A lone tyrosine stands among the small and aliphatic side chains of a helix on the target, a response regulator from Gammaproteobacteria. The binder is a nanobody that covers this helix and the loops beside it.

Target sequence: MATLLLADDDAIVRYALALLLRSNGYHVLEAPSNDAALALVKENPDAIITDVNMPGMTALEILEELKKTNPDIGIIALSGGAMHQRPGLAESFAETGAANRVLQKPIRNEVLLQEVEAVLSGD

Starting binder: QVQLVETGGGLVQPGGSLRLSCTASGFILSSYILTWYRQAPGKQRELVAVIVGDGSSFNYTDSVRGRFTISRDNTKNMVYLQMNSLKPEDTAVYYCNVFGDGSWGQGTQVTVSS

The predicted pose of the binder on its target:
């Protein structure tokens, strides 16, 4: 049974996403902040799903630190829209190798679940 | 562009009932997580209910559990919020939203007053 770390500071979004993931058989650790996510990575989650619309450089630094702490962790980043209008964000993710997948909201349920499976299998 | 439209609000006395509807154009709602949330003046938005998948998975915030029921009709591309035993603290503008979409519609006003 895979364990997912879900990091999002929006309590409504985090609650809804956790419901979807749990109803699909995953164990979900919820992190309302980057500090909480760093603490929970010690539970050795198999993957993390994180919102990129958190505060800029702090969010990227946390993702880099997560990867240093758990180099095998799969990382799915969720983008809140026009990623093209924030050109430095995608480049920062690519430069660090911090995210295996970057998904643009709104995200179909089946697409999110497929990407979670892909990340867990090492694709 | 996705547009979500909330309807069914109104003025009702305590203990009364209302049924809210959420519709969308250009969007198949059953493919997404759908949430109902509400916001009273001067307050932060509050989750009310969420429904996922084919409608078999749903949950509610504690303050409405047992009184509100979320459901969907996929043949009409609609999601509903049945609100029973309404209380003055339920007064707010109610919004529906799909997972991860940061845009809010105009909402529908629910006012519970004696």
């Amino acid at each position: 049974m895979a364990t997912l770390l879900l990091a999002d500071d929006d309590a409504i979004v985090r609650y809804a996403l956790a419901l979807l993931l749990r109803s699909n058989g995953y164990h979900v650790l919820e992190a309302p902040s980057n500090d909480a996510a760093l603490a929970l990575v010690k539970e050795n989650p198999d993957a993390i799903i994180t919102d990129v619309n958190m505060p800029g450089m702090t969010a990227l630094e946390i993702l880099e630190e997560l990867k240093k702490t758990n180099p095998d962790i799969g990382i799915i980043a969720l983008s809140g829209g026009a990623m093209h209008q924030r050109p430095g964000l995608a480049e920062s993710f690519a430069e660090t190798g911090a995210a295996n997948r970057v998904l643009q909201k709104p995200i179909r349920n089946e697409v999110l679940l497929q990407e979670v499976e892909a990340v867990l299998s090492g694709d | 562009q996705v547009q979500l439209v909330e309807t069914g609000g109104g003025l009702v006395q305590p203990g009364g009932s209302l049924r809210l509807s959420c519709t969308a154009s250009g969007f198949i709602l059953s493919s997404y997580i759908l949430t109902w949330y509400r916001q009273a003046p001067g307050k932060q938005r509050e989750l009310v209910a969420v429904i996922v998948g084919d409608g078999s998975s749903f949950n509610y915030t504690d303050s409405v559990r047992g009184r509100f029921t979320i459901s969907r009709d996929n043949t009409k591309n609609m999601v509903y919020l049945q609100m029973n035993s309404l209380k003055p603290e339920d007064t707010a503008v109610y919004y529906c939203n799909v997972f991860g979409d940061g845009s809010w519609g105009q909402g529908t006003q629910v006012t519970v007053s004696s």

The tyrosine is target Y15, flanked by I12, V13, A16, L17, L19 and L20, with K105 to N109 running alongside. Numbering is sequential along each chain and follows no antibody scheme. Every structure and change in binding described here is computed, and none is measured. Each mutant is built from and compared with the reference, the best design so far.

## Mutant 1: G53S and N59T

In the binder's CDR2, G53 grazes target N109, while N59 lies against Y15 and hydrogen-bonds to it. After G53S and N59T, how well is the nanobody predicted to bind?

Result: Probably far less well than before. No reliable pose emerges. Shorter threonine may fail to reach Y15, but the two effects cannot be separated.

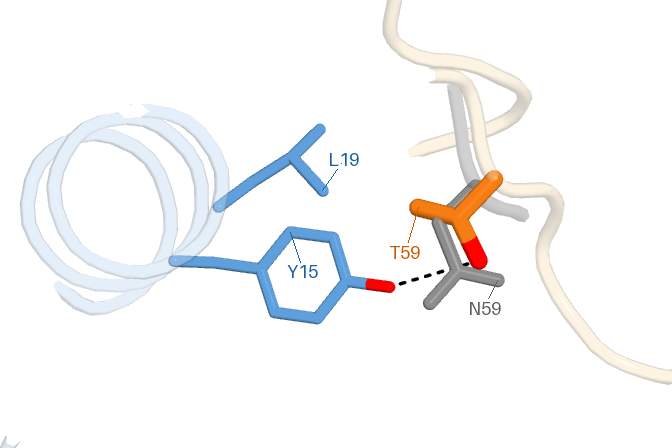
N59T near Y15 and L19, with the old side chain gray, the new one orange and target residues blue. Here and below, any dashes link polar atoms that lie close in one sampled model; a bond that most other predictions lack is treated as absent in the text.

## Mutant 2: S30K and V50W

Binder S30, in CDR1, brushes target N109, and V50, in CDR2, rests on Y15, A16 and L19. Is the mutant with S30K and V50W expected to bind less well than the reference?

Result: Yes, much weaker binding is predicted. The placement becomes uncertain. Tryptophan is plausibly too large for valine's space, though the lysine may contribute.

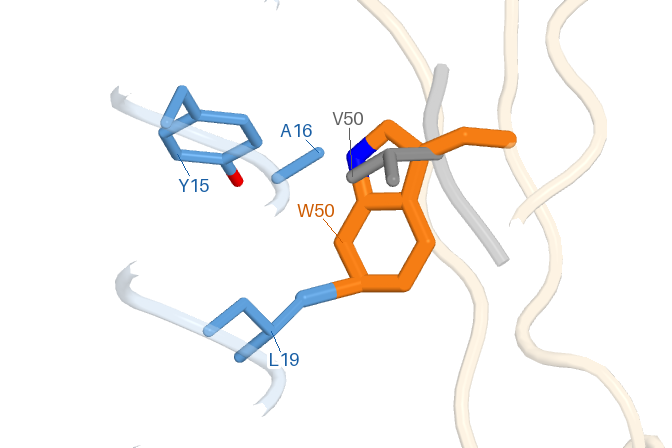
V50W beside target Y15, A16 and L19.

## Mutant 3: V52L

Binder V52, in CDR2, meets target L19 and L20. Would you expect V52L to loosen the hold?

Result: No, the predicted hold is about the same, and valine stays. Leucine meets the same residues, and binder T35 gains contact with I12. Either aliphatic side chain seems to suit this patch.

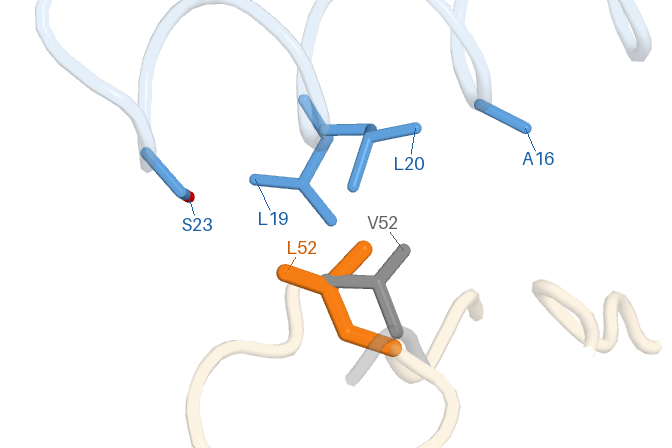
V52L with target A16, L19, L20 and S23.

## Mutant 4: I33Y and F99V

Binder I33, in CDR1, touches target A16, L17 and L20, and its backbone hydrogen-bonds to N109. F99, in CDR3, covers V13, L17 and I107. How should the mutant with I33Y and F99V rank?

Result: Far below the reference in predicted binding, with no dependable pose. Tyrosine may crowd the helix, valine may leave a gap, or both.

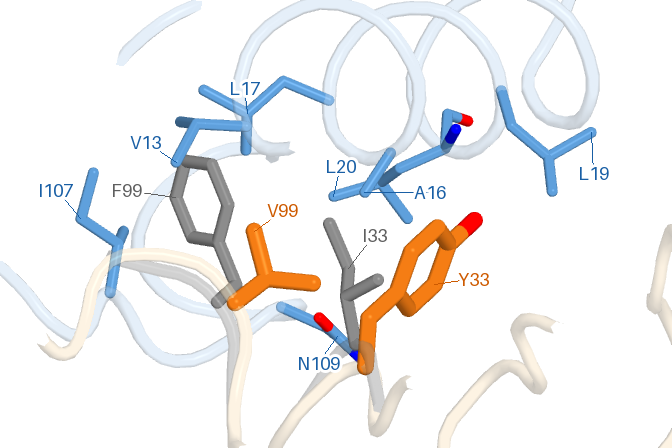
I33Y and F99V among target V13, A16, L17, L20, I107 and N109.

## Mutant 5: G53Y

Binder G53 has no side chain and only skims target N109. How does G53Y alter recognition of the target?

Result: Predicted recognition worsens, and the complex cannot be modelled with confidence. The loop may need glycine's small size or backbone freedom.

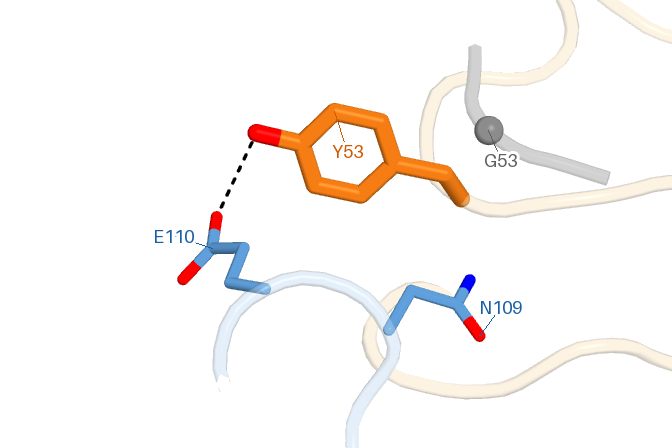
G53Y near target N109 and E110.

## Mutant 6: G53F

G53F puts a ring without a hydroxyl at the same spot, where binder G53 grazes target N109. Is it an upgrade?

Result: No, a large predicted downgrade, again without a trustworthy pose. Both rings fare poorly, so the hydroxyl is unlikely to be the problem.

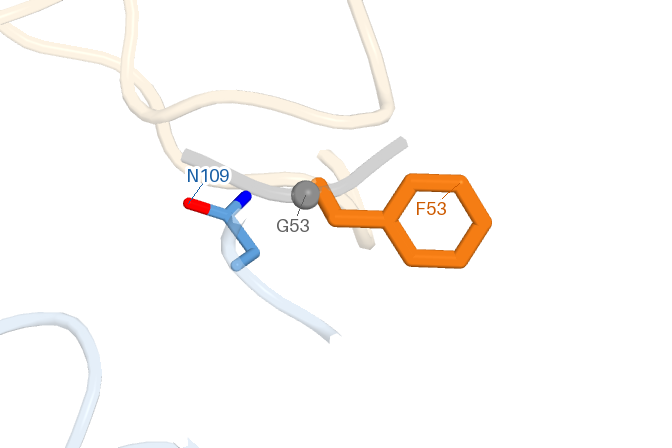
G53F next to target N109.

## Mutant 7: G100D

Binder G100, in CDR3, makes glancing contact with target K105. After G100D, how well is the nanobody predicted to bind?

Result: Probably better than before, and this becomes the reference. Aspartate settles against P106. No salt bridge to K105 appears, so the gain may come from simply having a side chain here.

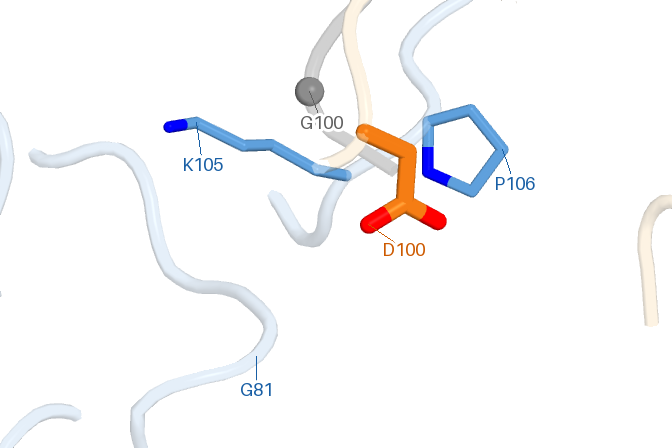
G100D with target G81, K105 and P106.

## Mutant 8: V52L and F58T

In this reference, binder V52 rests on target L19, which F58, also in CDR2, just brushes. Is the mutant with V52L and F58T expected to bind less well than the reference?

Result: Yes, weaker binding is predicted. Leucine reaches L19 and L20, but T58 has no lasting target contact and binder F99 loses I107. Since V52L was neutral earlier, suspicion falls on F58T, which may remove support for the loop.

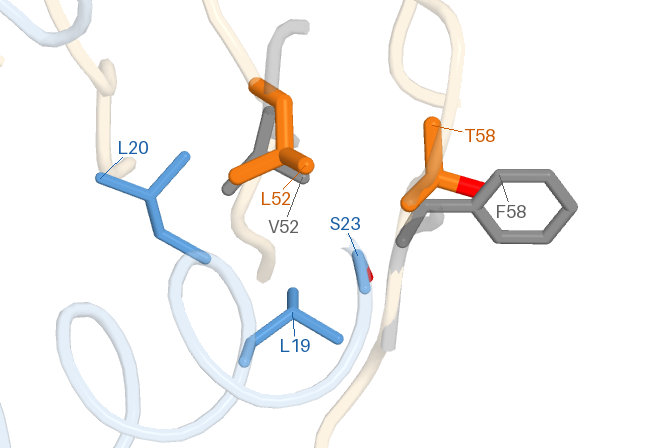
V52L and F58T near target L19, L20 and S23.

## Mutant 9: S31D and D100V

Binder S31, in CDR1, leans on target R108 and shares a backbone hydrogen bond with N109. D100 touches P106. Would you expect S31D and D100V to loosen the hold?

Result: No, the predicted hold tightens, and both are carried forward. Each position keeps its contacts, and binder W104 joins in at P106. Valine may suit the nonpolar proline ring, and aspartate the positive R108, but neither can be credited alone.

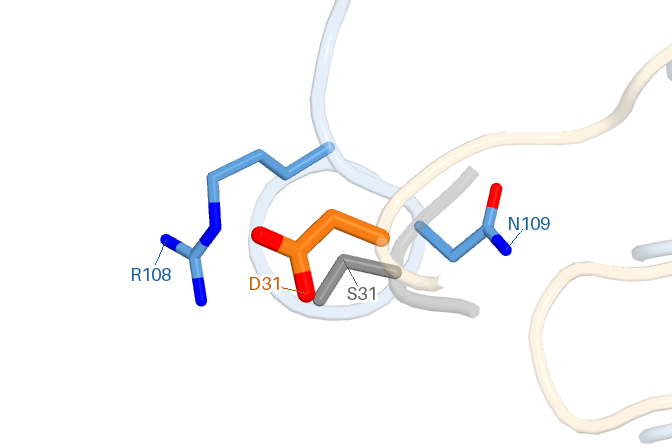
S31D beside target R108 and N109.

## Mutant 10: Y32H

Binder Y32, in CDR1, spans target P106, I107 and R108. How should Y32H rank?

Result: Far below the reference in predicted binding. Histidine keeps P106 and R108 but misses I107. Binder F99 trades K105 for A16, and S57 leaves L19. The smaller, more polar ring probably covers this loop too poorly.

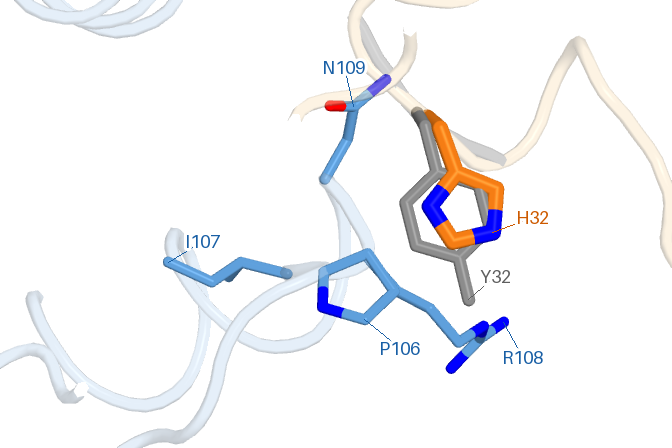
Y32H along target P106, I107, R108 and N109.

## Mutant 11: T35S and V52R

Binder T35, in CDR1, touches target I12, and V52 sits on L19 and L20. How do T35S and V52R alter recognition?

Result: Predicted recognition worsens sharply, leaving no credible pose. A charge against the leucines is a likely cause, though losing threonine's methyl may also matter.

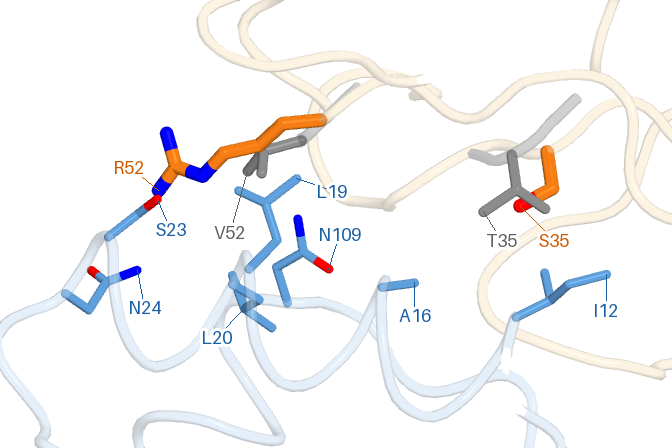
V52R and T35S with target I12, A16, L19, L20 and S23.

## Mutant 12: D31S and V100F

Binder D31 contacts target R108 and the N109 backbone, while V100 lies on P106. Is D31S with V100F an upgrade?

Result: No, a predicted downgrade. Serine keeps only the backbone bond, and phenylalanine leaves P106 for V13 and A16. Binder T35 and R45 lose their packing with I12, and S57 with L19, suggesting that the ring nudges the nanobody out of place.

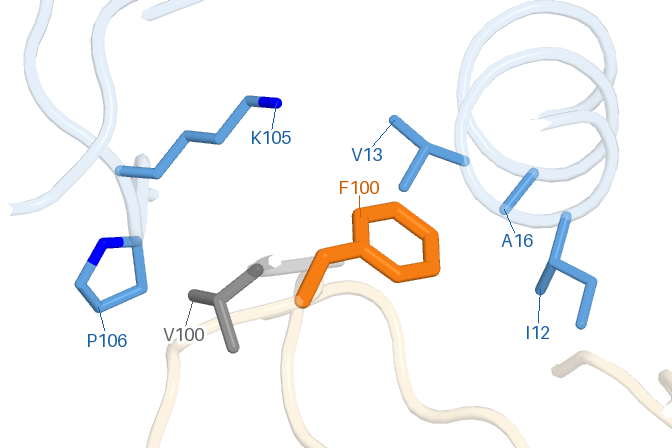
V100F among target I12, V13, A16, K105 and P106.

## Mutant 13: G53S

Binder G53 still only skims target N109. After G53S alone, how well is the nanobody predicted to bind?

Result: Probably less well than before. Serine touches and hydrogen-bonds to N109, but binder V52 loses L20, F99 loses K105 and W104 loses P106. Even a small side chain here seems to cost packing elsewhere.

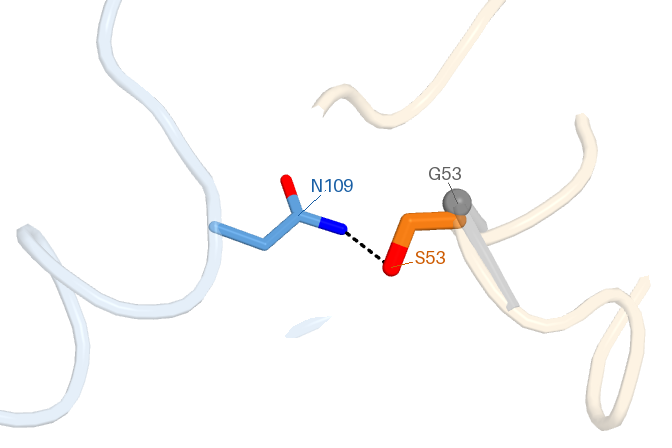
G53S beside target N109.

## Mutant 14: F58T and F99D

Binder F58 brushes target L19, and F99 contacts V13, L17, K105 and I107. Is the mutant with F58T and F99D expected to bind less well than the reference?

Result: Yes, weaker binding is predicted. Threonine still brushes L19, but aspartate only grazes its surroundings. Binder D31 loses its packing with R108, and W104 with P106. A short, charged group probably suits this greasy pocket poorly, though F58T may share the blame.

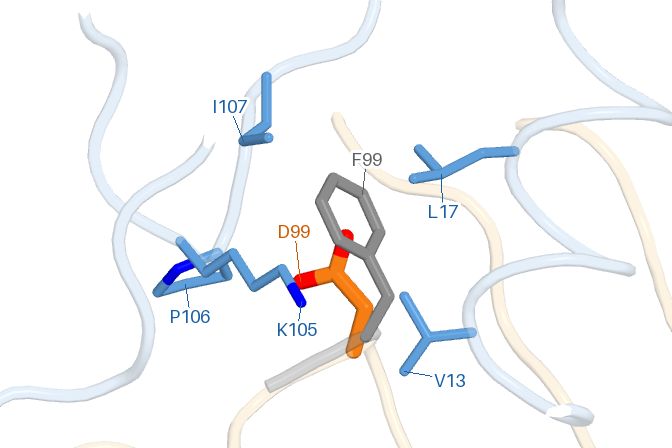
F99D with target V13, L17, K105, P106 and I107.

## Mutant 15: G53E and F99S

Binder G53 lies at the edge of target N109, and F99 fills the space between V13, L17, K105 and I107. Would you expect G53E and F99S to loosen the hold?

Result: Yes, the predicted hold loosens greatly, and no pose is convincing. Glutamate may strain the loop while serine leaves the pocket underfilled.

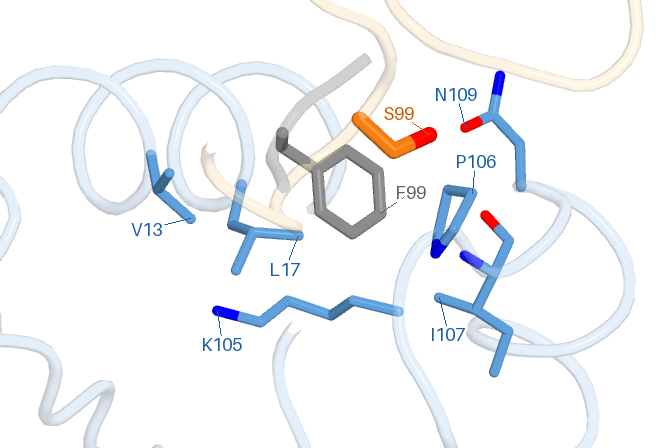
F99S laid onto the reference pose, near target V13, L17, K105 and I107.

## Mutant 16: I33T

Binder I33 touches target A16, L17 and L20, with a backbone hydrogen bond to N109. How should I33T rank?

Result: Above the reference in predicted binding, so it takes over. Threonine keeps A16 and the backbone bond, and adds a side-chain hydrogen bond to N109. That bond apparently outweighs its lost contact with L17 and L20, and binder F99's with K105.

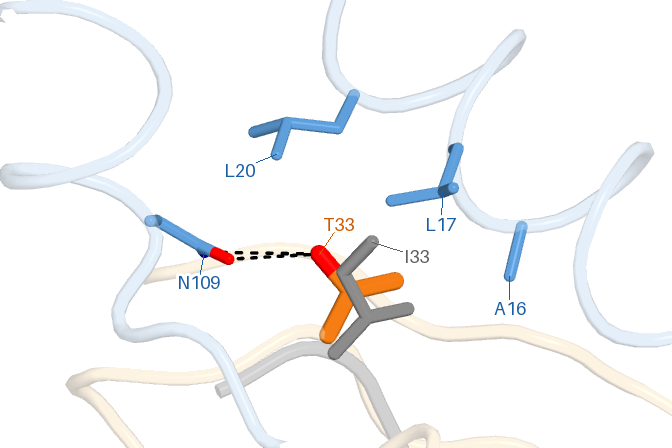
I33T with target A16, L17, L20 and N109.

## Mutant 17: D31G and F99Y

Binder D31 now forms a salt bridge with target R108, besides its backbone bond to N109. F99 meets V13, A16 and L17. How do D31G and F99Y alter recognition?

Result: Predicted recognition worsens. Glycine keeps only the backbone bond. Tyrosine retains A16 and L17, reaches P106 and hydrogen-bonds to N109, but leaves V13, while binder V52 loses L20. The new bond seemingly cannot repay the lost contacts.

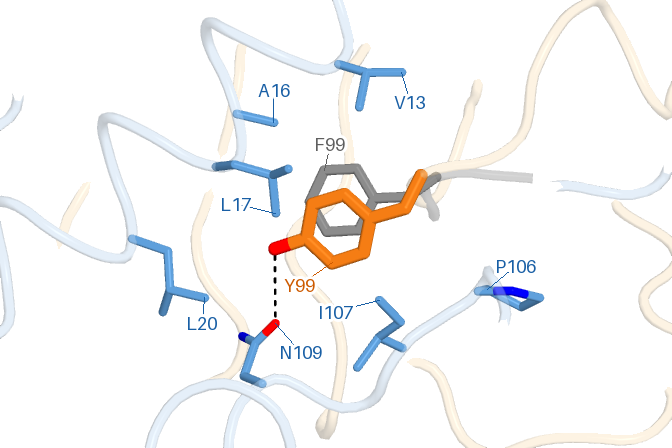
F99Y among target V13, A16, L17, P106 and N109.

## Mutant 18: D31S and F99L

Again, binder D31 pairs with target R108 and bonds to the N109 backbone, and F99 rests on V13, A16 and L17. Is D31S with F99L an upgrade?

Result: Yes, a predicted upgrade, and the new reference. Serine gives up the salt bridge but keeps its other contacts, and leucine meets the same residues as phenylalanine. Leucine may fit more comfortably, but the contacts do not explain the gain.

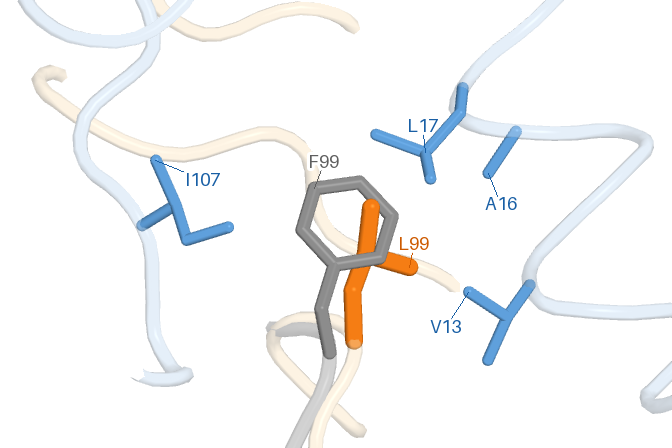
F99L with target V13, A16, L17 and I107.

## Mutant 19: T33P and V52E

Binder T33 touches target A16 and hydrogen-bonds to N109 through backbone and side chain. V52 lies on L19 and L20. After T33P and V52E, how well is the nanobody predicted to bind?

Result: Probably far less well than before, with no reliable pose. Proline lacks both the backbone NH and the hydroxyl, and glutamate brings charge to the leucines. Either could be responsible.

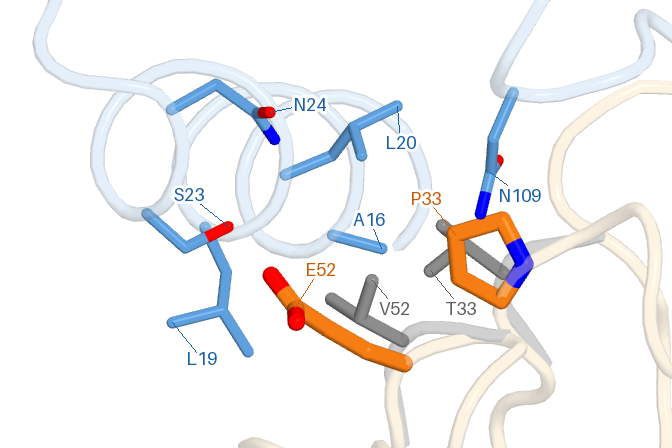
V52E and T33P laid onto the reference pose, near target A16, L19, L20 and N109.

## What the target wants

The best design is mutant 18. It differs from the start by I33T, F99L and G100V, has a confidently modelled interface, and is predicted to bind far better.

Final binder: QVQLVETGGGLVQPGGSLRLSCTASGFILSSYTLTWYRQAPGKQRELVAVIVGDGSSFNYTDSVRGRFTISRDNTKNMVYLQMNSLKPEDTAVYYCNVLVDGSWGQGTQVTVSS

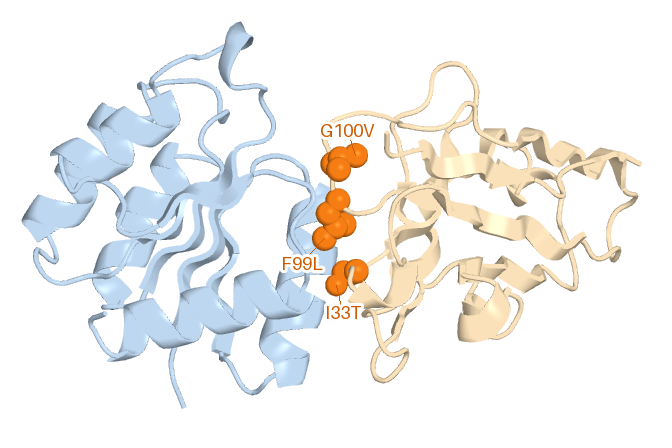
The whole final complex, with the target pale blue, the binder pale orange and side chains that differ from the start as orange spheres.

On the target's helix, the predictions favor moderate nonpolar side chains: binder V50 on Y15, A16 and L19, valine or leucine at 52 on L19 and L20, and L99 on V13, A16 and L17. Binder T35, Y37, R45 and L47 surround I12, with R45 also salt-bridging D10, and N59 hydrogen-bonds to Y15.

Along the target's K105 to N109 stretch, they favor binder Y32 across P106 to R108, T33 hydrogen-bonding to N109, and a compact V100 beside W104 on P106. Binder D101 pairs with K105. S31 supplies a backbone bond to N109, and a salt bridge from that position appears dispensable.

The predictions argue for keeping binder G53 and against histidine at 32. Less firmly, because these substitutions come in pairs, they discourage large rings at 33, 50 and 100, proline at 33, charge at 52, small or polar residues at 99, and threonine at 58. An added hydrogen bond appears worthwhile only when enough of the surrounding packing survives.